The target is the N-terminal domain-containing protein of the ATP synthase F1 delta/epsilon subunit family from a Candidatus Kaiserbacteria bacterium. Its site consists mostly of strands, with a few loop residues, and the binder is a nanobody.

Target sequence: MRCVISSPTNTDTYATLRSVILPTVRGTEQVLSGHAEYITRIDSGDVRLEAEDGTVEAVPVHNAICWVSAGEVRIIL

Starting nanobody: QVQLVESGGGLVQAGGSLRLSCAASRRLSKSYEMAWFRQAPGKEREFVAKIGWSGAFTTYGDSVKGRFTISRDNAEYLVYLQMDSLKPEDTAVYYCAAGRISPNQRLPEKYDYWGQGTQVTVSS

Computed backbone of the complex, before any changes:
């Protein structure tokens, strides 16, 4: 699966992910391949990107909209 | 404090390759990312590439995509920039930098630590 983080100036794409953990306003949510579609918000927190080899990187995100669809997580800053 | 030291610069013919190295004086925390910037005479410092703490996540500037590869060896506190298919417009001083991880930020002012730079000259 992949995660795409977009801002007005740039788009960063993170491919070959095992999972994405979102610090949503409704709580921490884990997204795996095949997750159902939904839209949520991140007020403030770390998006955790887990690579296929199990390494995790935390990316701080503020005031973002998240859209989960078709094995992709889109984060709009 | 962290000290960053670049090496591997030099003179190369167009179409050639160089590999730059950046040595850090100690391992940075998981909240830090590493980047390469470059500055040609009379131009602003340009983002080249960045790599996350784990080494699994990389981002490239548009002008170098497909030609340059950033990588790291965490055991030796090294970051590399493999530069292939070099062009005269790649001629610049290349700087290694470190700063806190920030999505979509490619601005020099976001980076806390800088090396002194290494010159890369690509002849036509």

Structures and outcomes are computed, not measured: each shift in binding reflects how a prediction model rates that variant's interface. Numbering is sequential along each chain, not by an antibody scheme. The parent is the best design so far, replaced only when a variant improves on it.

Problem: Nanobody Arg106, in CDR3, lies against target Asn10 and forms a salt bridge with target Asp12. What does R106N do?

Solution: Computed binding goes down, and the variant cannot be placed reliably. Asparagine is shorter and neutral, so losing the salt bridge is the likely cost.

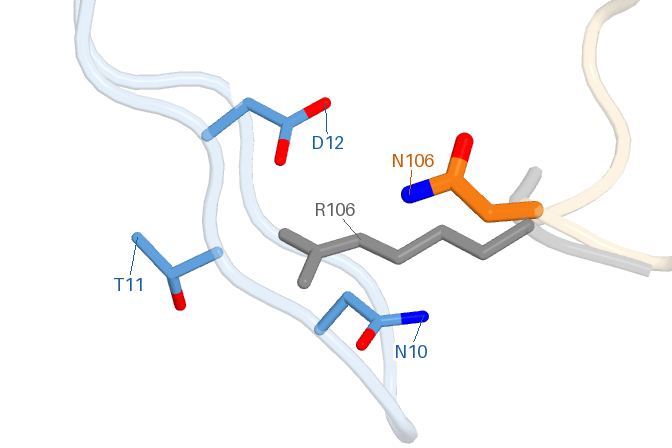
R106N, with the old side chain gray, the new one orange, and target Asn10, Thr11 and Asp12 blue. The close-ups each come from a single predicted structure, whose polar contacts are dashed; the text goes by what most predictions agree on, which may be fewer bonds.

Problem: What follows from F57Y+I101S? Phe57 in CDR2 contacts target Tyr14, Leu17, Leu49, Ala51 and Glu57, while Ile101 in CDR3 meets target Glu57, Val59 and Pro60.

Solution: Computed binding goes down, with no dependable pose. Both changes bring hydroxyls to largely nonpolar contacts, and either could be responsible.

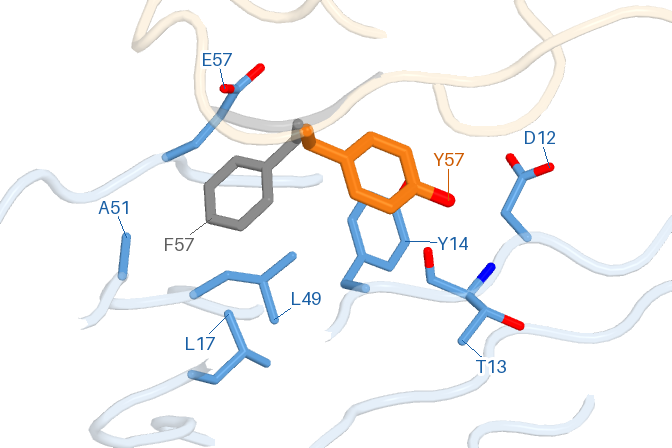
F57Y beside target Tyr14, Leu17 and Leu49.

Problem: Thr59 in CDR2 grazes target Asp12, and Pro103 in CDR3 rests on target Ile5, Val59 and Leu77. How does T59H+P103A fare?

Solution: Computed binding goes up, and both changes carry forward. His59 lies against target Asp12 and Tyr14 and hydrogen-bonds to the backbone of target Thr13, while Ala103 makes only light contacts. Target Glu57 loses touch with nanobody Ile101 but gains packing and a backbone hydrogen bond from nanobody Ser54. Histidine's reach may explain the gain, although neither change is tested alone here.

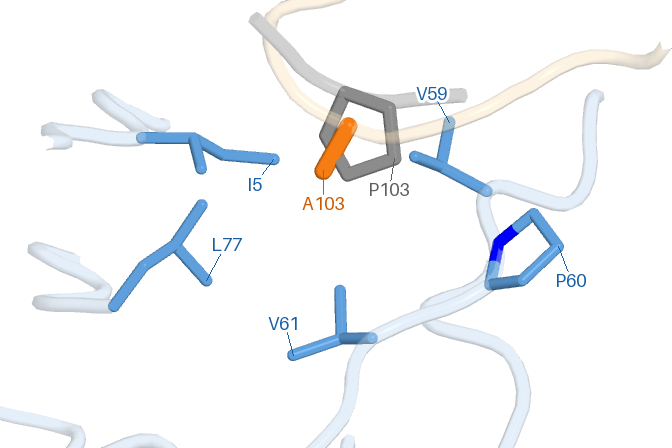
P103A beside target Ile5, Val59 and Leu77.

Problem: F57H+H59L alters the CDR2 residues facing the target's Leu17 and Leu49 patch and its Asp12 to Tyr14 stretch. What happens?

Solution: Computed binding goes down sharply, leaving the placement uncertain. Histidine may be too polar for the patch, and leucine's side chain cannot supply the hydrogen bond of His59.

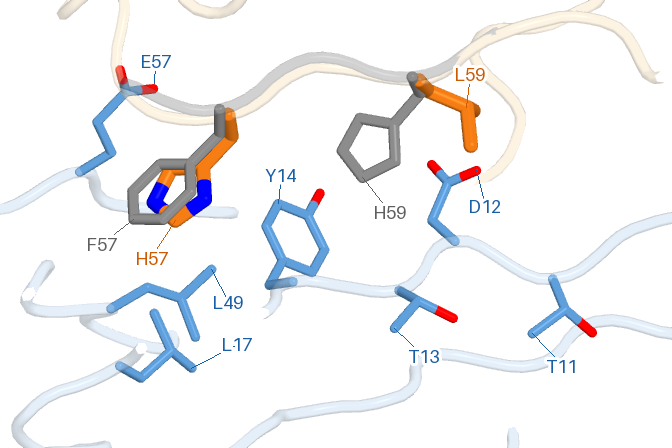
F57H+H59L near target Asp12, Thr13, Tyr14 and Leu49.

Problem: Gly52 in CDR2 just reaches target Glu57. Nanobody Arg106 now adds a hydrogen bond with the target's Thr11 backbone to its salt bridge. What does G52K+R106H do?

Solution: Computed binding goes far down, and no clear pose emerges. Shorter, mostly neutral histidine probably gives up the salt bridge, while the lysine's share is unknown.

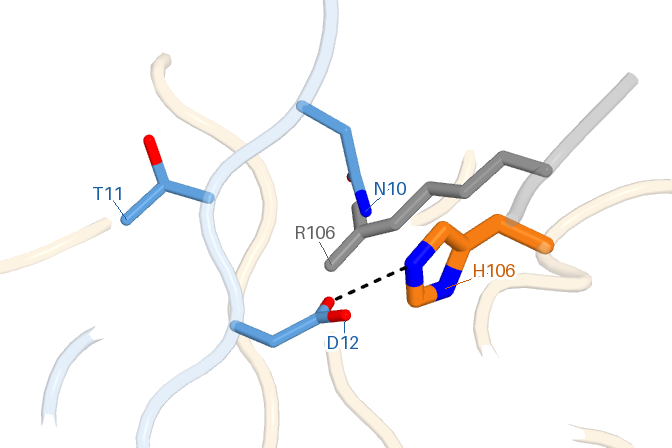
R106H beside target Asn10, Thr11 and Asp12.

Problem: In CDR2, Ser54 hydrogen-bonds to target Glu57, which Gly55 brushes. How does S54A+G55L compare with the parent?

Solution: It sends computed binding down steeply, without a trustworthy pose. Alanine lacks the bonding hydroxyl, and leucine may strain a turn that relies on glycine's flexibility.

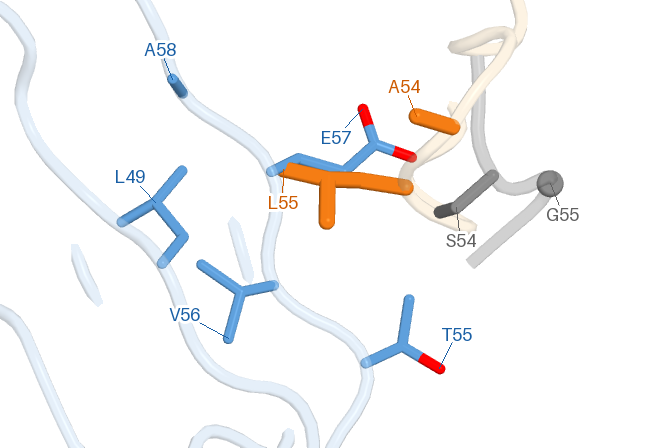
S54A+G55L near target Thr55, Val56 and Glu57.

Problem: Lys50 in CDR2 and Arg106 in CDR3 both form salt bridges with target Asp12. What comes of K50I+R106G?

Solution: Computed binding goes down heavily, and the docking is unresolved. Removing both positive partners probably leaves the aspartate's charge uncompensated.

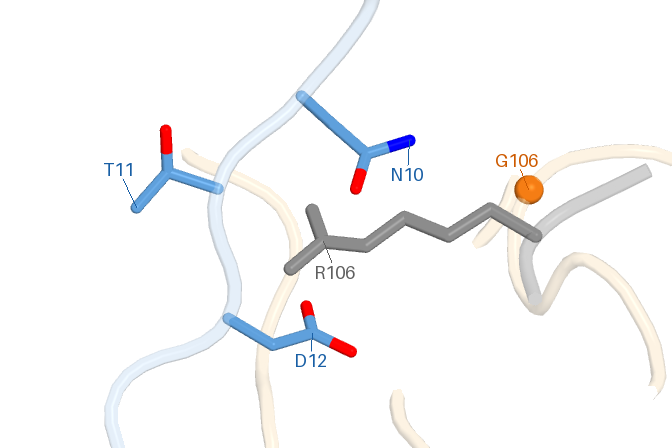
R106G beside target Asn10, Thr11 and Asp12.

Problem: Asn104 in CDR3 hydrogen-bonds to the backbone of target Ile5 and Asn10 and nestles against target Ser7, Asp12 and Leu77. Nanobody Phe57 covers the leucine patch. What about F57Y+N104I?

Solution: Down goes computed binding, by a wide margin and with no settled pose. Isoleucine cannot reproduce the amide's hydrogen bonds, though the tyrosine may also contribute.

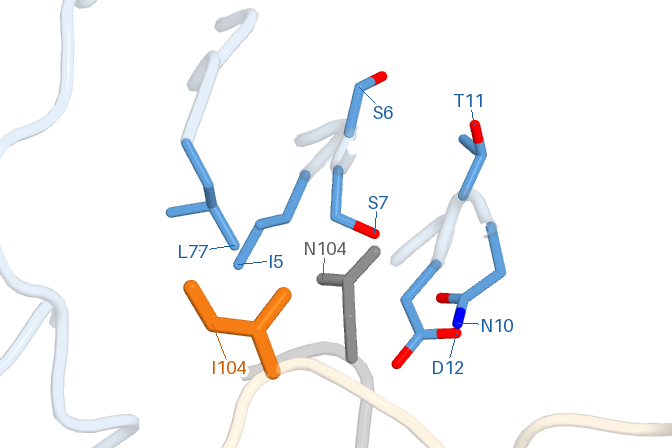
N104I among target Ile5, Ser7, Asn10 and Leu77.

Problem: G52W+N104G replaces the glycine near target Glu57 and the asparagine bonded to target Ile5 and Asn10. What is the effect?

Solution: Computed binding goes down greatly, and the new contacts are uncertain. Losing the amide is a plausible cause, but the effect of tryptophan's bulk cannot be separated from it.

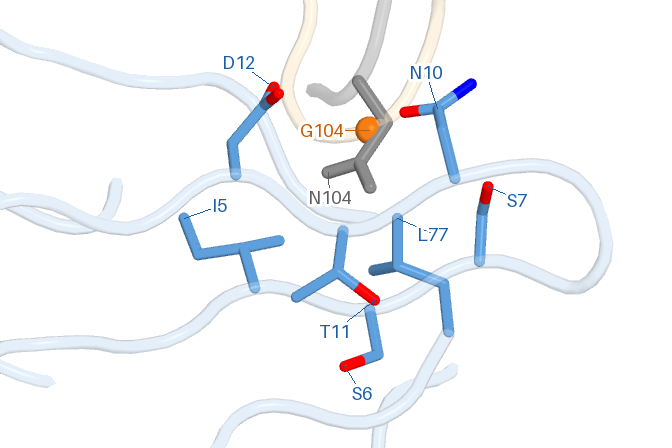
N104G among target Ile5, Ser7 and Asn10.

Problem: Nanobody Ser54 bonds to target Glu57, and nanobody Arg106 to target Thr11 and Asp12. Where does S54Y+R106K lead?

Solution: Computed binding goes far down, with no convincing placement. Tyrosine may not fit serine's space, and lysine keeps the charge but lacks arginine's branched hydrogen-bonding tip.

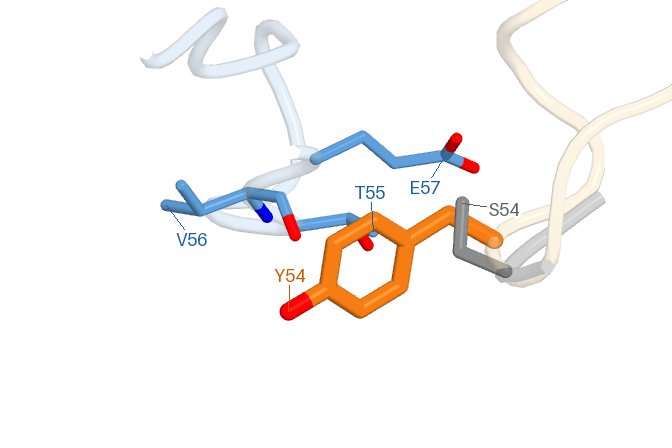
S54Y beside target Thr55, Val56 and Glu57.

Problem: What does F57D do to the CDR2 contact with target Tyr14, Leu17, Leu49, Ala51 and Glu57?

Solution: This change alone takes computed binding sharply down, and no reliable pose remains. Aspartate probably sacrifices hydrophobic packing while bringing a like charge near target Glu57.

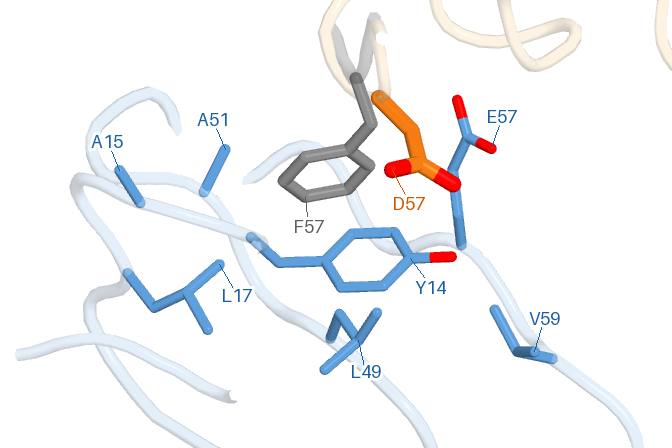
F57D among target Tyr14, Leu17, Leu49 and Glu57.

Problem: Ala56 in CDR2 skims target Ala51 and Glu57, and Ala103 in CDR3 skims target Ile5, Val59, Pro60, Val61 and Leu77. How does A56N+A103S fare?

Solution: Computed binding goes down a long way, with the pose in doubt. Serine may suit its nonpolar surroundings poorly, but such light contacts do not readily explain so large a loss.

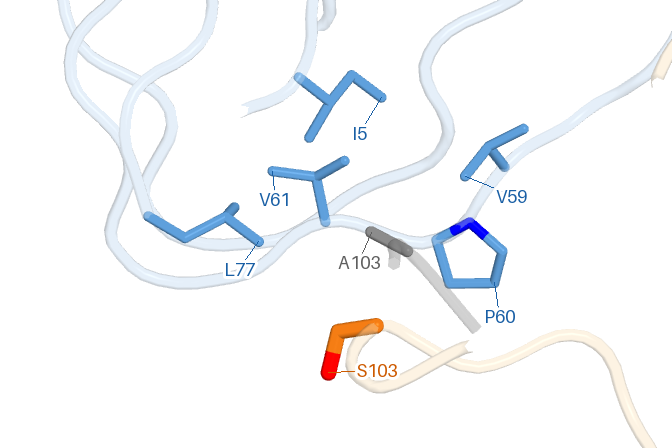
A103S near target Ile5, Val59 and Leu77.

Problem: Target Glu57 receives hydrogen bonds from nanobody Ser54 and a light touch from neighboring Gly55. What happens with S54Y+G55Q?

Solution: Computed binding goes down steeply, and the complex is poorly defined. Larger side chains may crowd this turn and disrupt its hydrogen bonds.

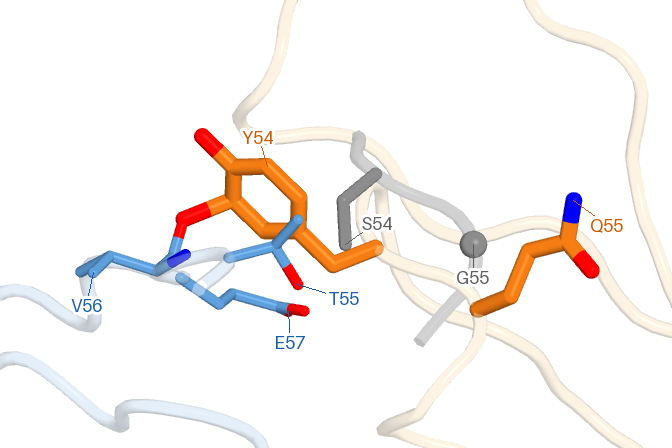
S54Y+G55Q beside target Thr55, Val56 and Glu57.

Problem: Nanobody His59 contacts target Asp12 and Tyr14 and bonds to the backbone between them. What does H59Y do?

Solution: Computed binding goes far down, without a credible pose. An aromatic ring alone seems insufficient, so histidine's size or nitrogen placement probably matters.

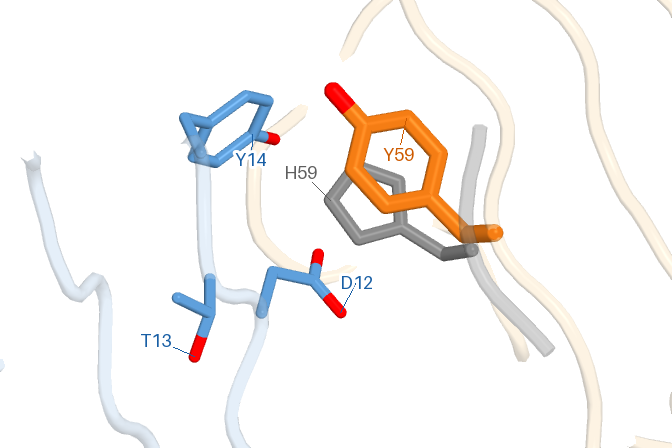
H59Y beside target Asp12, Thr13 and Tyr14.

Problem: Nanobody Gly52 makes only glancing contact with target Glu57. What comes of G52Y?

Solution: Computed binding goes up, and this variant becomes the parent. Tyr52 fits against target Tyr14, Glu57 and Val59, and both it and nanobody His59 hydrogen-bond to target Tyr14. The ring probably fills a gap, outweighing the loss of Ser54's packing on target Glu57 and Arg106's bond to target Thr11. Lysine and tryptophan came with other changes, so their fit here remains unknown.

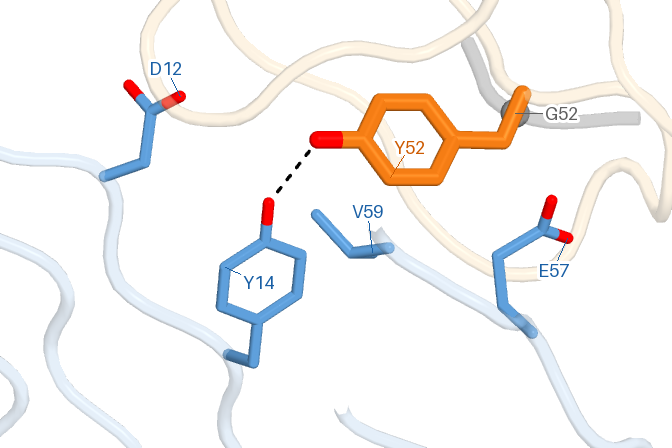
G52Y among target Tyr14, Glu57 and Val59.

Problem: In CDR3, Ile101 rests on target Val59 and Pro60, and Asn104 bonds to target Ile5 and Asn10. How does I101F+N104Q compare?

Solution: Computed binding goes down markedly, with no secure placement. Glutamine's extra carbon may misalign the amide, or phenylalanine may be too bulky.

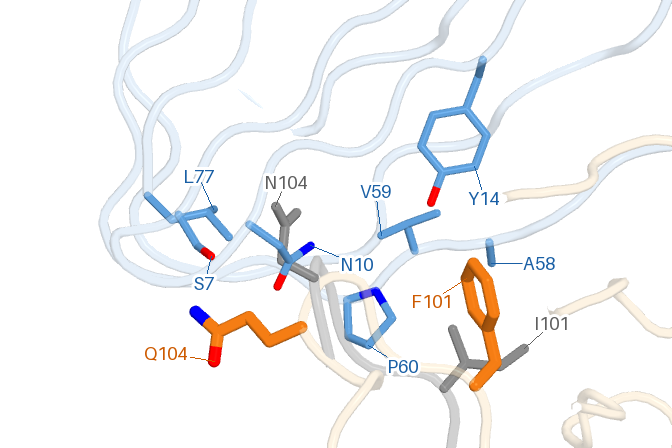
I101F+N104Q near target Asn10, Val59 and Pro60.

Problem: Nanobody His59 now touches target Asp12 and hydrogen-bonds to target Tyr14. What if H59T restores the starting residue?

Solution: Computed binding goes down sharply, and the pose becomes uncertain. Threonine is probably too short for those contacts, which supports a role for histidine itself in this parent.

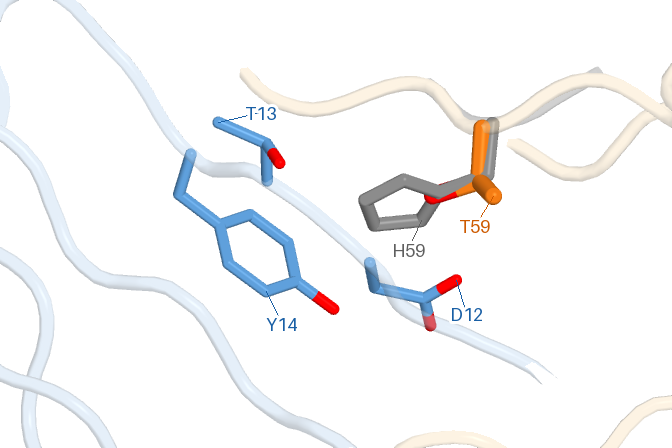
H59T beside target Asp12, Thr13 and Tyr14.

Problem: Ala56 in CDR2 now sits against target Thr55. What does A56R do?

Solution: Computed binding goes up, and the change is kept. Arg56 lies along target Ala51 and Thr55 and forms a salt bridge with Asp53 in a target loop. Its length and charge likely explain the gain.

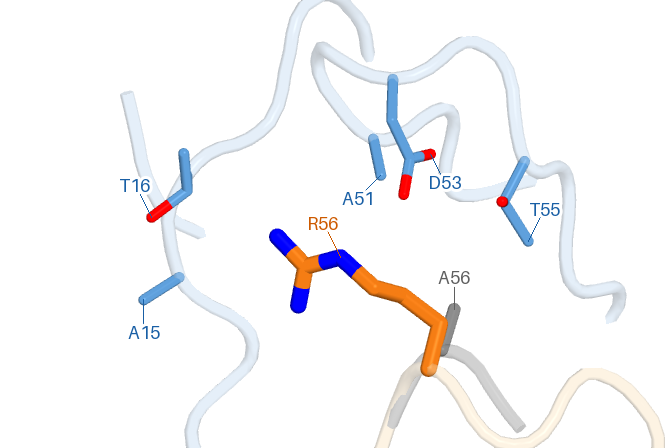
A56R near target Ala51, Asp53 and Thr55.

The best design carries G52Y+A56R+T59H+P103A. Its computed binding is far above that of the starting nanobody, and its interface is predicted with confidence.

Final nanobody: QVQLVESGGGLVQAGGSLRLSCAASRRLSKSYEMAWFRQAPGKEREFVAKIYWSGRFTHYGDSVKGRFTISRDNAEYLVYLQMDSLKPEDTAVYYCAAGRISANQRLPEKYDYWGQGTQVTVSS

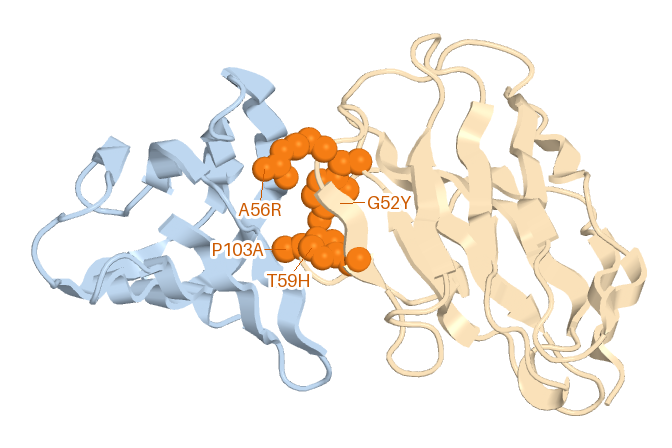
The final complex, with the target pale blue, the nanobody pale orange, and side chains that differ from the start as orange spheres.

In CDR2, the predictions favor Phe57 on the target's hydrophobic patch, Tyr52 and His59 bonding to target Tyr14, small Ser54 bonding to target Glu57, and long, positive Arg56 reaching target Asp53. In CDR3, they favor nonpolar Ile101 and Ala103 over target Val59, Pro60 and Ile5, the short amide of Asn104 against the target backbone, and Arg106 paired with target Asp12. Support for nanobody positions 54, 101, 103 and 104 comes only from combined changes.

They disfavor a negative charge at nanobody position 57, replacing His59 or Arg106, and, less certainly, altering Asn104 or adding bulk at positions 54 and 55. Predicted gains come mainly where a small CDR2 residue gives way to one that adds both packing and a matching polar contact.